Researcher: The target is a DUF6869 domain-containing protein from an unclassified Acidovorax.

Target sequence: MIDRSPSEIAEEWLNAWRQSNTPATGPGVGDSILDWELPRDFPELAWTCILLILEQIGRPDEDRRFAVLAAGPLEDLMDLHGEAFIDRAVKEAQRDPRFALLLGGVWRSEIAEPVWERMGAVAKRGW

Starting minibinder: MSEEYEKLRHLLRMYVRYLLFRFLKKNLSEEKKEKIKKLVMEEIKEYVKEAKKEYEELGEDKRSAALEYADRIAEEILEKVN

This is the structural model for those sequences.
């Protein structure tokens, strides 16, 4: 059972990946449940946390956490639960250009072909 | 393989992609971007195999090691594509 709110998880993740961290103070394996457990076991909560974090990243091209959000939690979610989330991801990318750009940072990994094709249709590339 | 090993591999993928973000500029062709992605996937697999032994020896101080490996992978990939 997850006993923390989505906002608490988002804040913890943003602090774990804050740009002032040095190599000795950055997150390690398992330091944030969003980087492993949530996309795998609690995908609805992971989705909510991803959107909350994206809202708090002010300048995607200047905040390296934007790259981590795409490469970690979002890619995991689409890889593991893409069929369940592709409709929402497409709708969100059409609504919010920042989400479309975030989606463009996702690499295919093992994402199923139908999901990947729909992601490609709405994602903004630039990175 | 162990869950800790898979988490380490995952952490390295996040850090390498973070480091390469600044080098994946809009002036790069899509062909070059795909080459970089393929090399990242290949290099991470190899480094994680070798790094597992080093990380097990270091114990719980894995953040610095992960960032150092991500830097090395990023440098090697950029050399191969430039």

All structures and binding changes here are computed, not measured.

Does R17N with L24N weaken or strengthen binding?

Modeller: It weakens predicted binding, leaving no reliable pose. Binder Arg17 lies against target Ala71 and Trp107 and pairs with Glu75, which short, neutral asparagine probably cannot reach. Binder Leu24 only grazes target Trp127, but either substitution could be responsible.

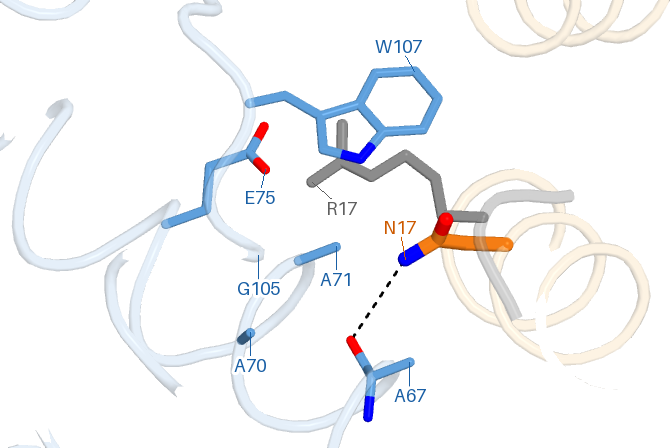
R17N is shown near target Glu75 and Trp107, with the old side chain gray, the new orange and target residues blue. Each close-up shows one of several predicted models, with close polar atoms joined by dashes; the discussion ignores those that don't recur across predictions.

Researcher: Would L8I with K37F loosen the binder's grip?

Modeller: Yes, in the prediction, and its placement becomes uncertain. Binder Leu8 has no steady contact, while Lys37, in helix 2, rests on target Trp107. A rigid ring may fit there less well than a flexible chain.

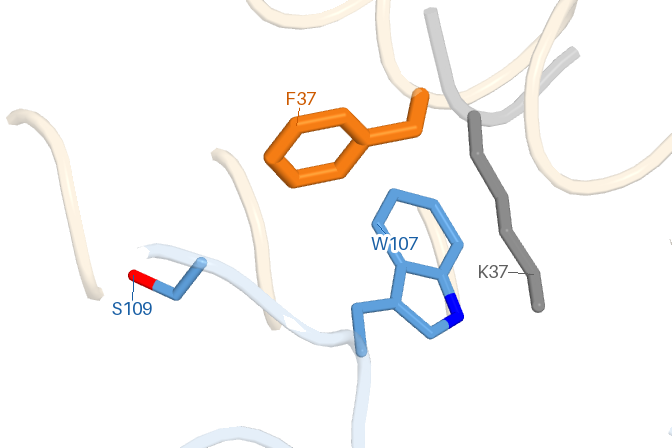
K37F is shown near target Trp107 and Ser109.

Researcher: Is Y15T with R17A a downgrade from the incumbent?

Modeller: Yes, a large predicted downgrade, with no dependable pose. Alanine cannot supply binder Arg17's salt bridge, although losing Tyr15's light contact with target Trp17 and Pro27 may also matter.

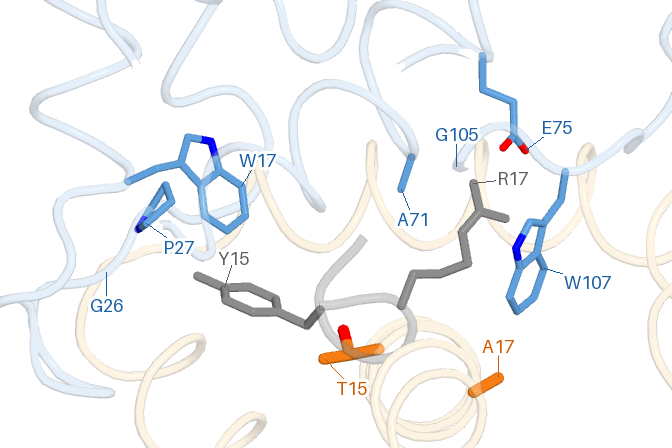
Y15T and R17A are shown with target Trp17, Pro27, Glu75 and Trp107.

Researcher: Is K7W bad news for binding?

Modeller: Yes, predicted binding falls and the pose is unresolved. Binder Lys7, in helix 1, lies along target Trp36 and pairs with Glu37. Tryptophan removes the charge and may be too bulky.

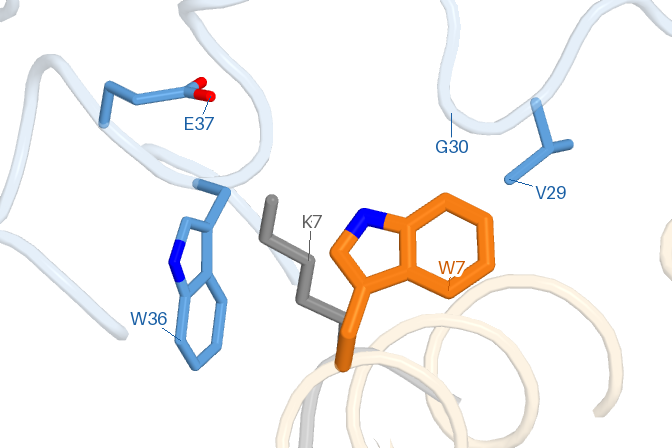
K7W is shown near target Trp36 and Glu37.

Researcher: Does K37M with R63I weaken or strengthen binding?

Modeller: Neither; predicted binding holds, though the pose shifts. Binder Met37 keeps the contact with target Trp107, while Ile63 gives up arginine's salt bridge to target Asp31. Neither charge seems essential, and the incumbent stays.

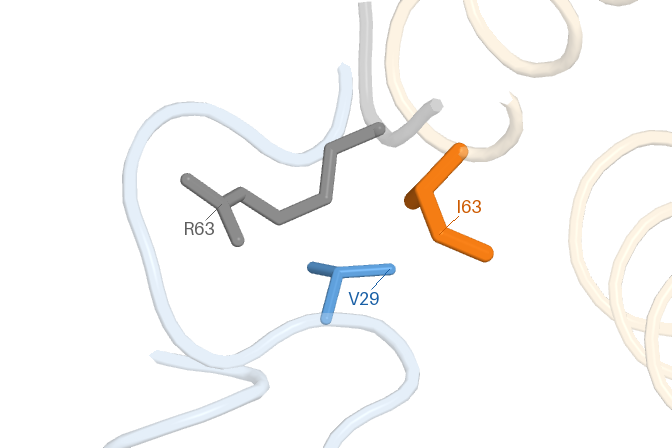
R63I is shown near target Val29.

Researcher: Would a candidate with L11K and R17Q lose grip?

Modeller: Yes, it is predicted to, with no trustworthy pose. Binder Leu11 nestles against target Trp17 and Val29, a greasy patch that probably disfavors charge. Glutamine also removes the charge that pairs with target Glu75.

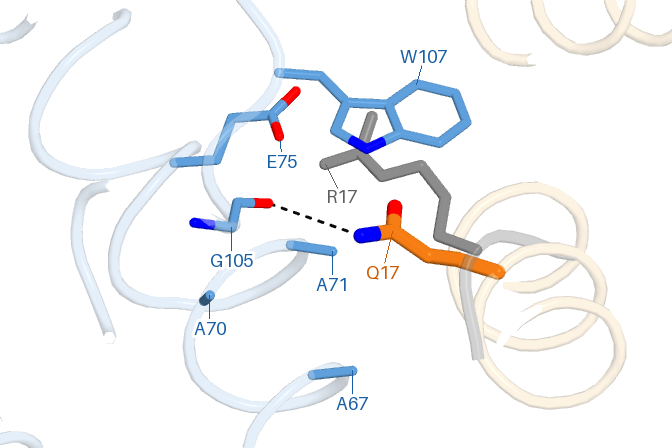
R17Q is shown near target Glu75 and Trp107.

Researcher: Should L8F with K33Y count as a downgrade?

Modeller: No, it is a lateral move in the model, so neither is kept. Binder Phe8 makes no steady contact. Tyr33 turns a glancing touch into packing and a backbone hydrogen bond with target Trp127, but binder Lys37 and Val40 leave target Trp107 as other residues take over.

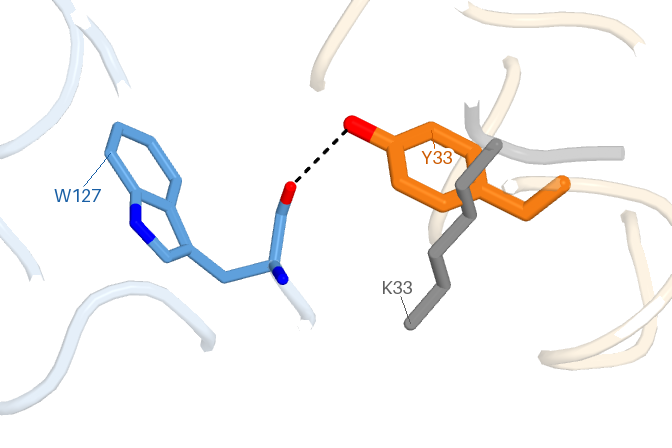
K33Y is shown beside target Trp127.

Researcher: Is Y18R bad news?

Modeller: Yes, modelled binding weakens and no pose is convincing. Binder Tyr18 covers target Arg64 and Val68 and hydrogen-bonds to Arg64. Arginine removes the ring and could repel that positive neighbor.

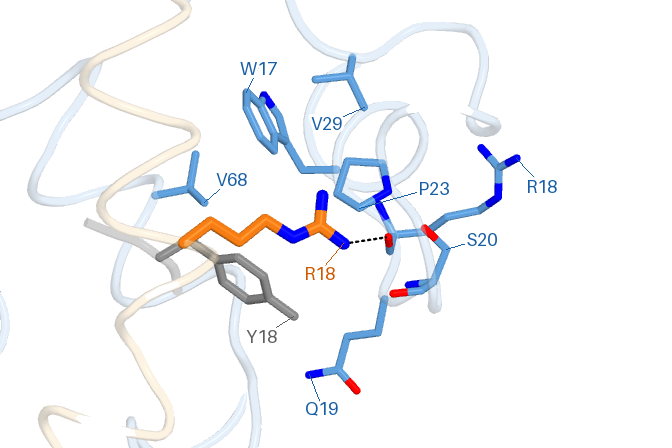
Y18R is shown near target Trp17, Pro23 and Val68.

Researcher: Does H10T with M14Q weaken or strengthen binding?

Modeller: It strengthens predicted binding, making this the incumbent. Binder Gln14 keeps methionine's fit against target Trp17, Val68 and Gly72 and adds a hydrogen bond to Asp35. Thr10 loses histidine's hydrogen bonds to target Asp35 and Asp76. The new amide may compensate, but neither substitution is tested alone.

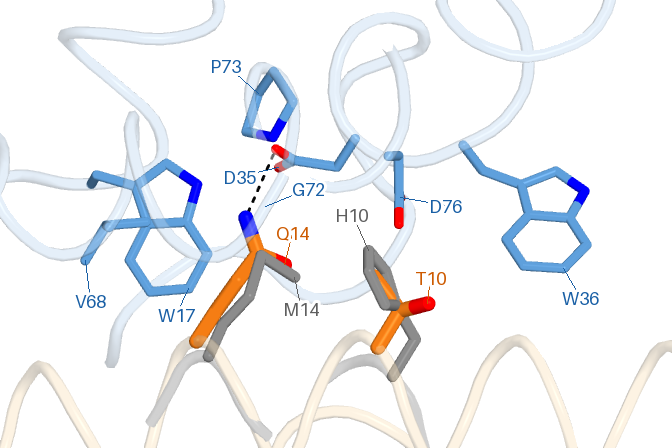
H10T and M14Q are shown with target Trp17, Asp35, Trp36 and Asp76.

Researcher: Would E3D with K7Q loosen the grip?

Modeller: Yes, it is expected to loosen. Both binder positions still touch target Trp36. Farther away, binder Phe21 loses target Ala67 and binder Glu30 loses its salt bridge to target Arg125, but the cause is unclear.

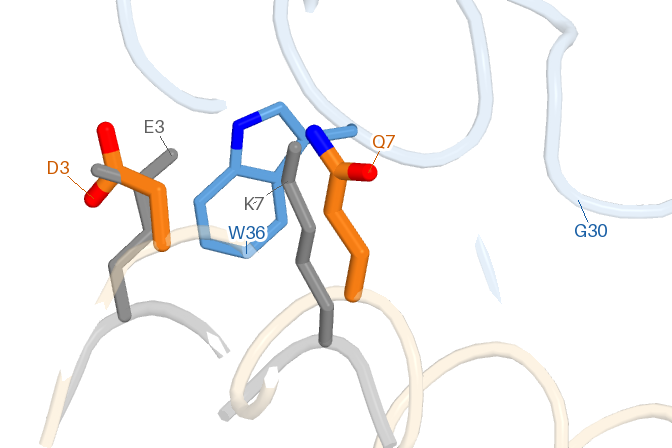
E3D and K7Q are shown near target Gly30 and Trp36.

Researcher: Is K7G with V40L a downgrade?

Modeller: Yes, a severe one in the prediction, with no settled pose. Glycine removes the side chain facing target Trp36 and may destabilize helix 1, while leucine could crowd target Trp107, which binder Val40 meets in the starting design.

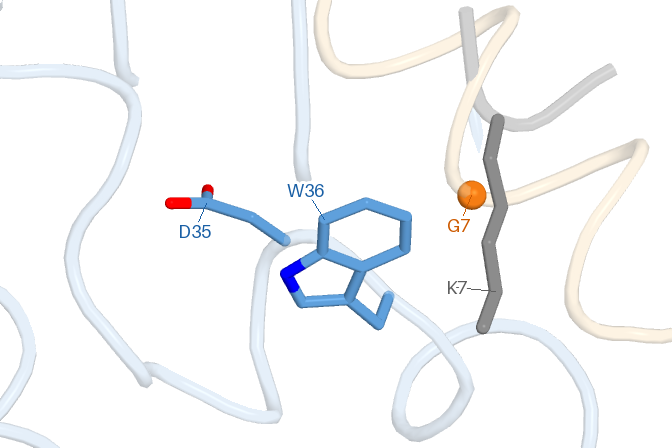
K7G is shown near target Asp35 and Trp36.

Researcher: Is E76K bad news for binding?

Modeller: No, it is predicted to be good news and is carried forward. This helix 3 position has no steady target contact before or after. Binder Tyr15 gains a hydrogen bond to the backbone of target Ala24, but the contacts do not explain how.

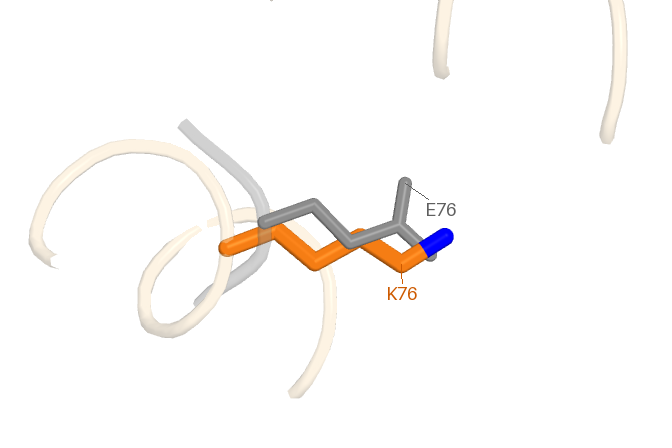
E76K is shown with no target residue close enough to draw.

Researcher: Does E6Q with F21W weaken or strengthen binding?

Modeller: It weakens predicted binding. Binder Gln6 touches target Trp36 as glutamate does. Trp21 keeps most of phenylalanine's neighbors, including target Arg64, Ala67 and Trp127, and trades Glu62 for Pro60. Nothing there clearly explains the decline.

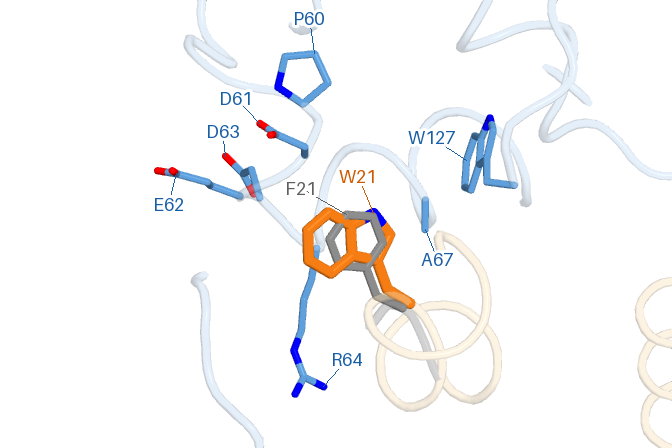
F21W is shown among target Pro60, Arg64, Ala67 and Trp127.

Researcher: Would E6Q with R22P lose grip?

Modeller: No, the modelled grip tightens, and both join the incumbent. Binder Gln6 stays against target Trp36. Binder Arg22 sits close to target Arg64, whereas Pro22 rests against it uncharged. Proline often disrupts helices, but relieving repulsion may outweigh that here.

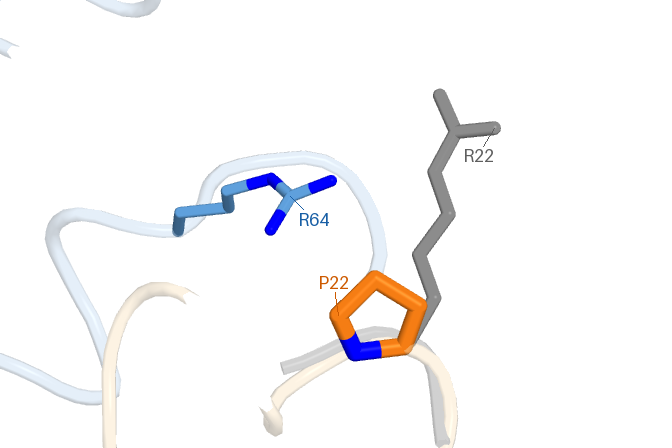
R22P is shown beside target Arg64.

Researcher: Should R17K with L67I count as a downgrade?

Modeller: Yes, a large predicted one. Binder Lys17 keeps arginine's contacts, including the salt bridge to target Glu75 and a hydrogen bond to Gly105's backbone, and Ile67 moves closer to target Pro23. Binder Thr10 and Leu11 lose target Trp36 and Val29 respectively, though that hardly explains so steep a fall.

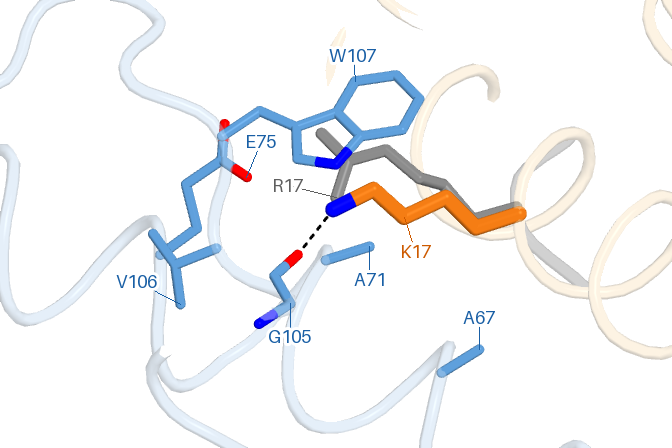
R17K is shown near target Glu75, Gly105 and Trp107.

Researcher: Is R17H alone bad news?

Modeller: Yes, computed binding drops. Binder His17 still touches target Ala71 and Trp107 and adds Ala67, but loses the bonds to Glu75 and Gly105. This suggests that packing alone cannot replace arginine's reach and charge.

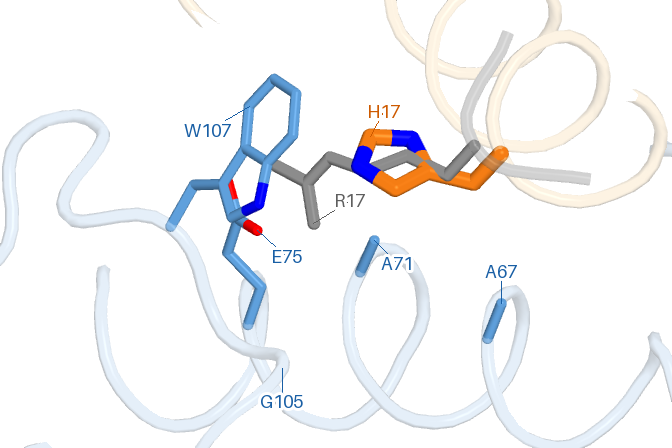
R17H is shown near target Ala71, Glu75 and Trp107.

Researcher: Does R63V weaken or strengthen binding?

Modeller: Neither; the prediction is steady and the incumbent remains. Binder Arg63 hydrogen-bonds to the backbone of target Val29, which valine only brushes, so that bond appears dispensable.

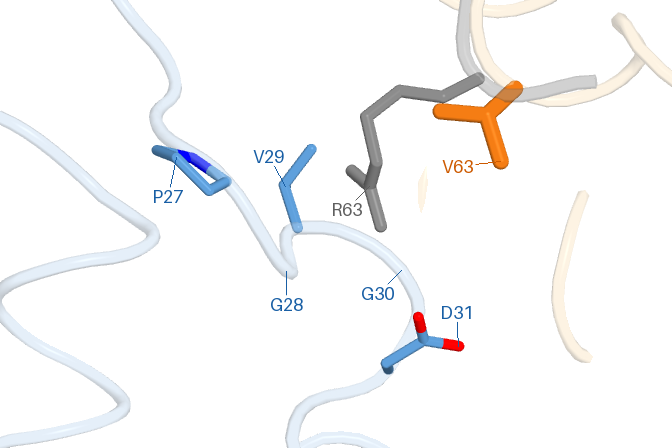
R63V is shown near target Val29 and Asp31.

Researcher: Would F21W with R63K loosen the grip?

Modeller: No, it is predicted to tighten, and both are kept. Binder Trp21 fills much the same pocket as phenylalanine and adds a hydrogen bond to target Pro60's backbone. Lys63 keeps the bond to target Val29, lies against it and pairs with Asp31. F21W fares differently in the earlier candidate, so its value may depend on the accompanying substitutions.

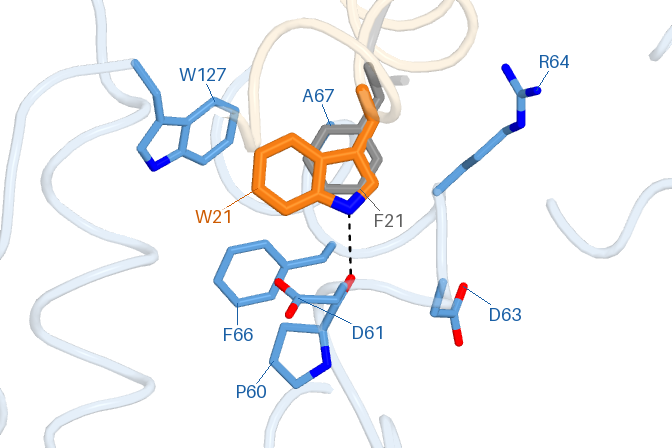
F21W is shown among target Pro60, Phe66, Ala67 and Trp127.

Researcher: Is K25T a downgrade from the incumbent?

Modeller: Yes, a major predicted downgrade. Binder Lys25 lies along target Asp61, hydrogen-bonds to its backbone and has a backbone-mediated bond with Arg125. Threonine, probably too short, loses these, and binder Trp21 and Leu24 slip from target Phe66 and Trp127 respectively.

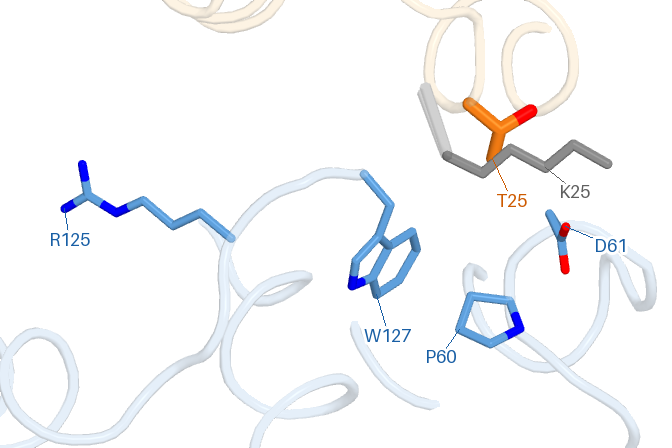
K25T is shown near target Asp61, Arg125 and Trp127.

Researcher: Which design is best overall?

Modeller: The one combining E6Q, H10T, M14Q, F21W, R22P, R63K and E76K. It is predicted to bind far better than the start, with a confidently modelled interface.

Final sequence: MSEEYQKLRTLLRQYVRYLLWPFLKKNLSEEKKEKIKKLVMEEIKEYVKEAKKEYEELGEDKKSAALEYADRIAEKILEKVN

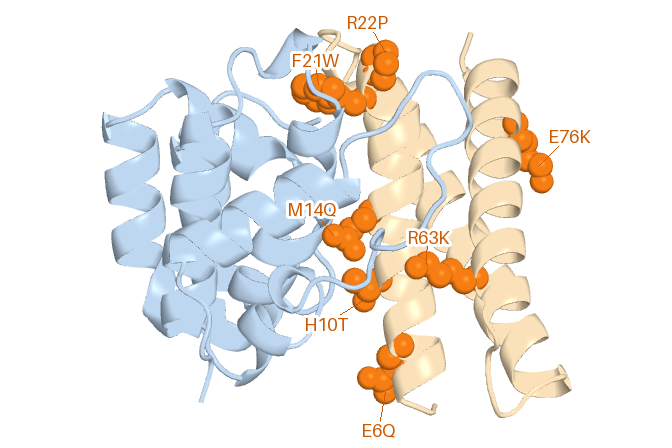
The final complex is shown with the target pale blue, the binder pale orange and substituted side chains as orange spheres.

Researcher: What does this target want from a binder?

Modeller: The predictions favor an interface carried by helix 1. Single substitutions support binder Arg17 reaching target Glu75 and Gly105, Tyr18 covering target Arg64 and Val68, and long lysines at 7 and 25, beside target Trp36 and Asp61 respectively.

Paired substitutions suggest, less firmly, a hydrophobic residue at binder position 11, glutamine at 14 for target Asp35, and an uncharged residue at 22. A large aromatic occupies 21, while helix 2 rests against target Trp107. Binder position 63 tolerates several side chains, and lysine is favored over glutamate at 76, away from the interface.

The predictions argue against shortening binder Arg17 or Lys25, putting tryptophan at 7, or placing positive charge beside target Arg64.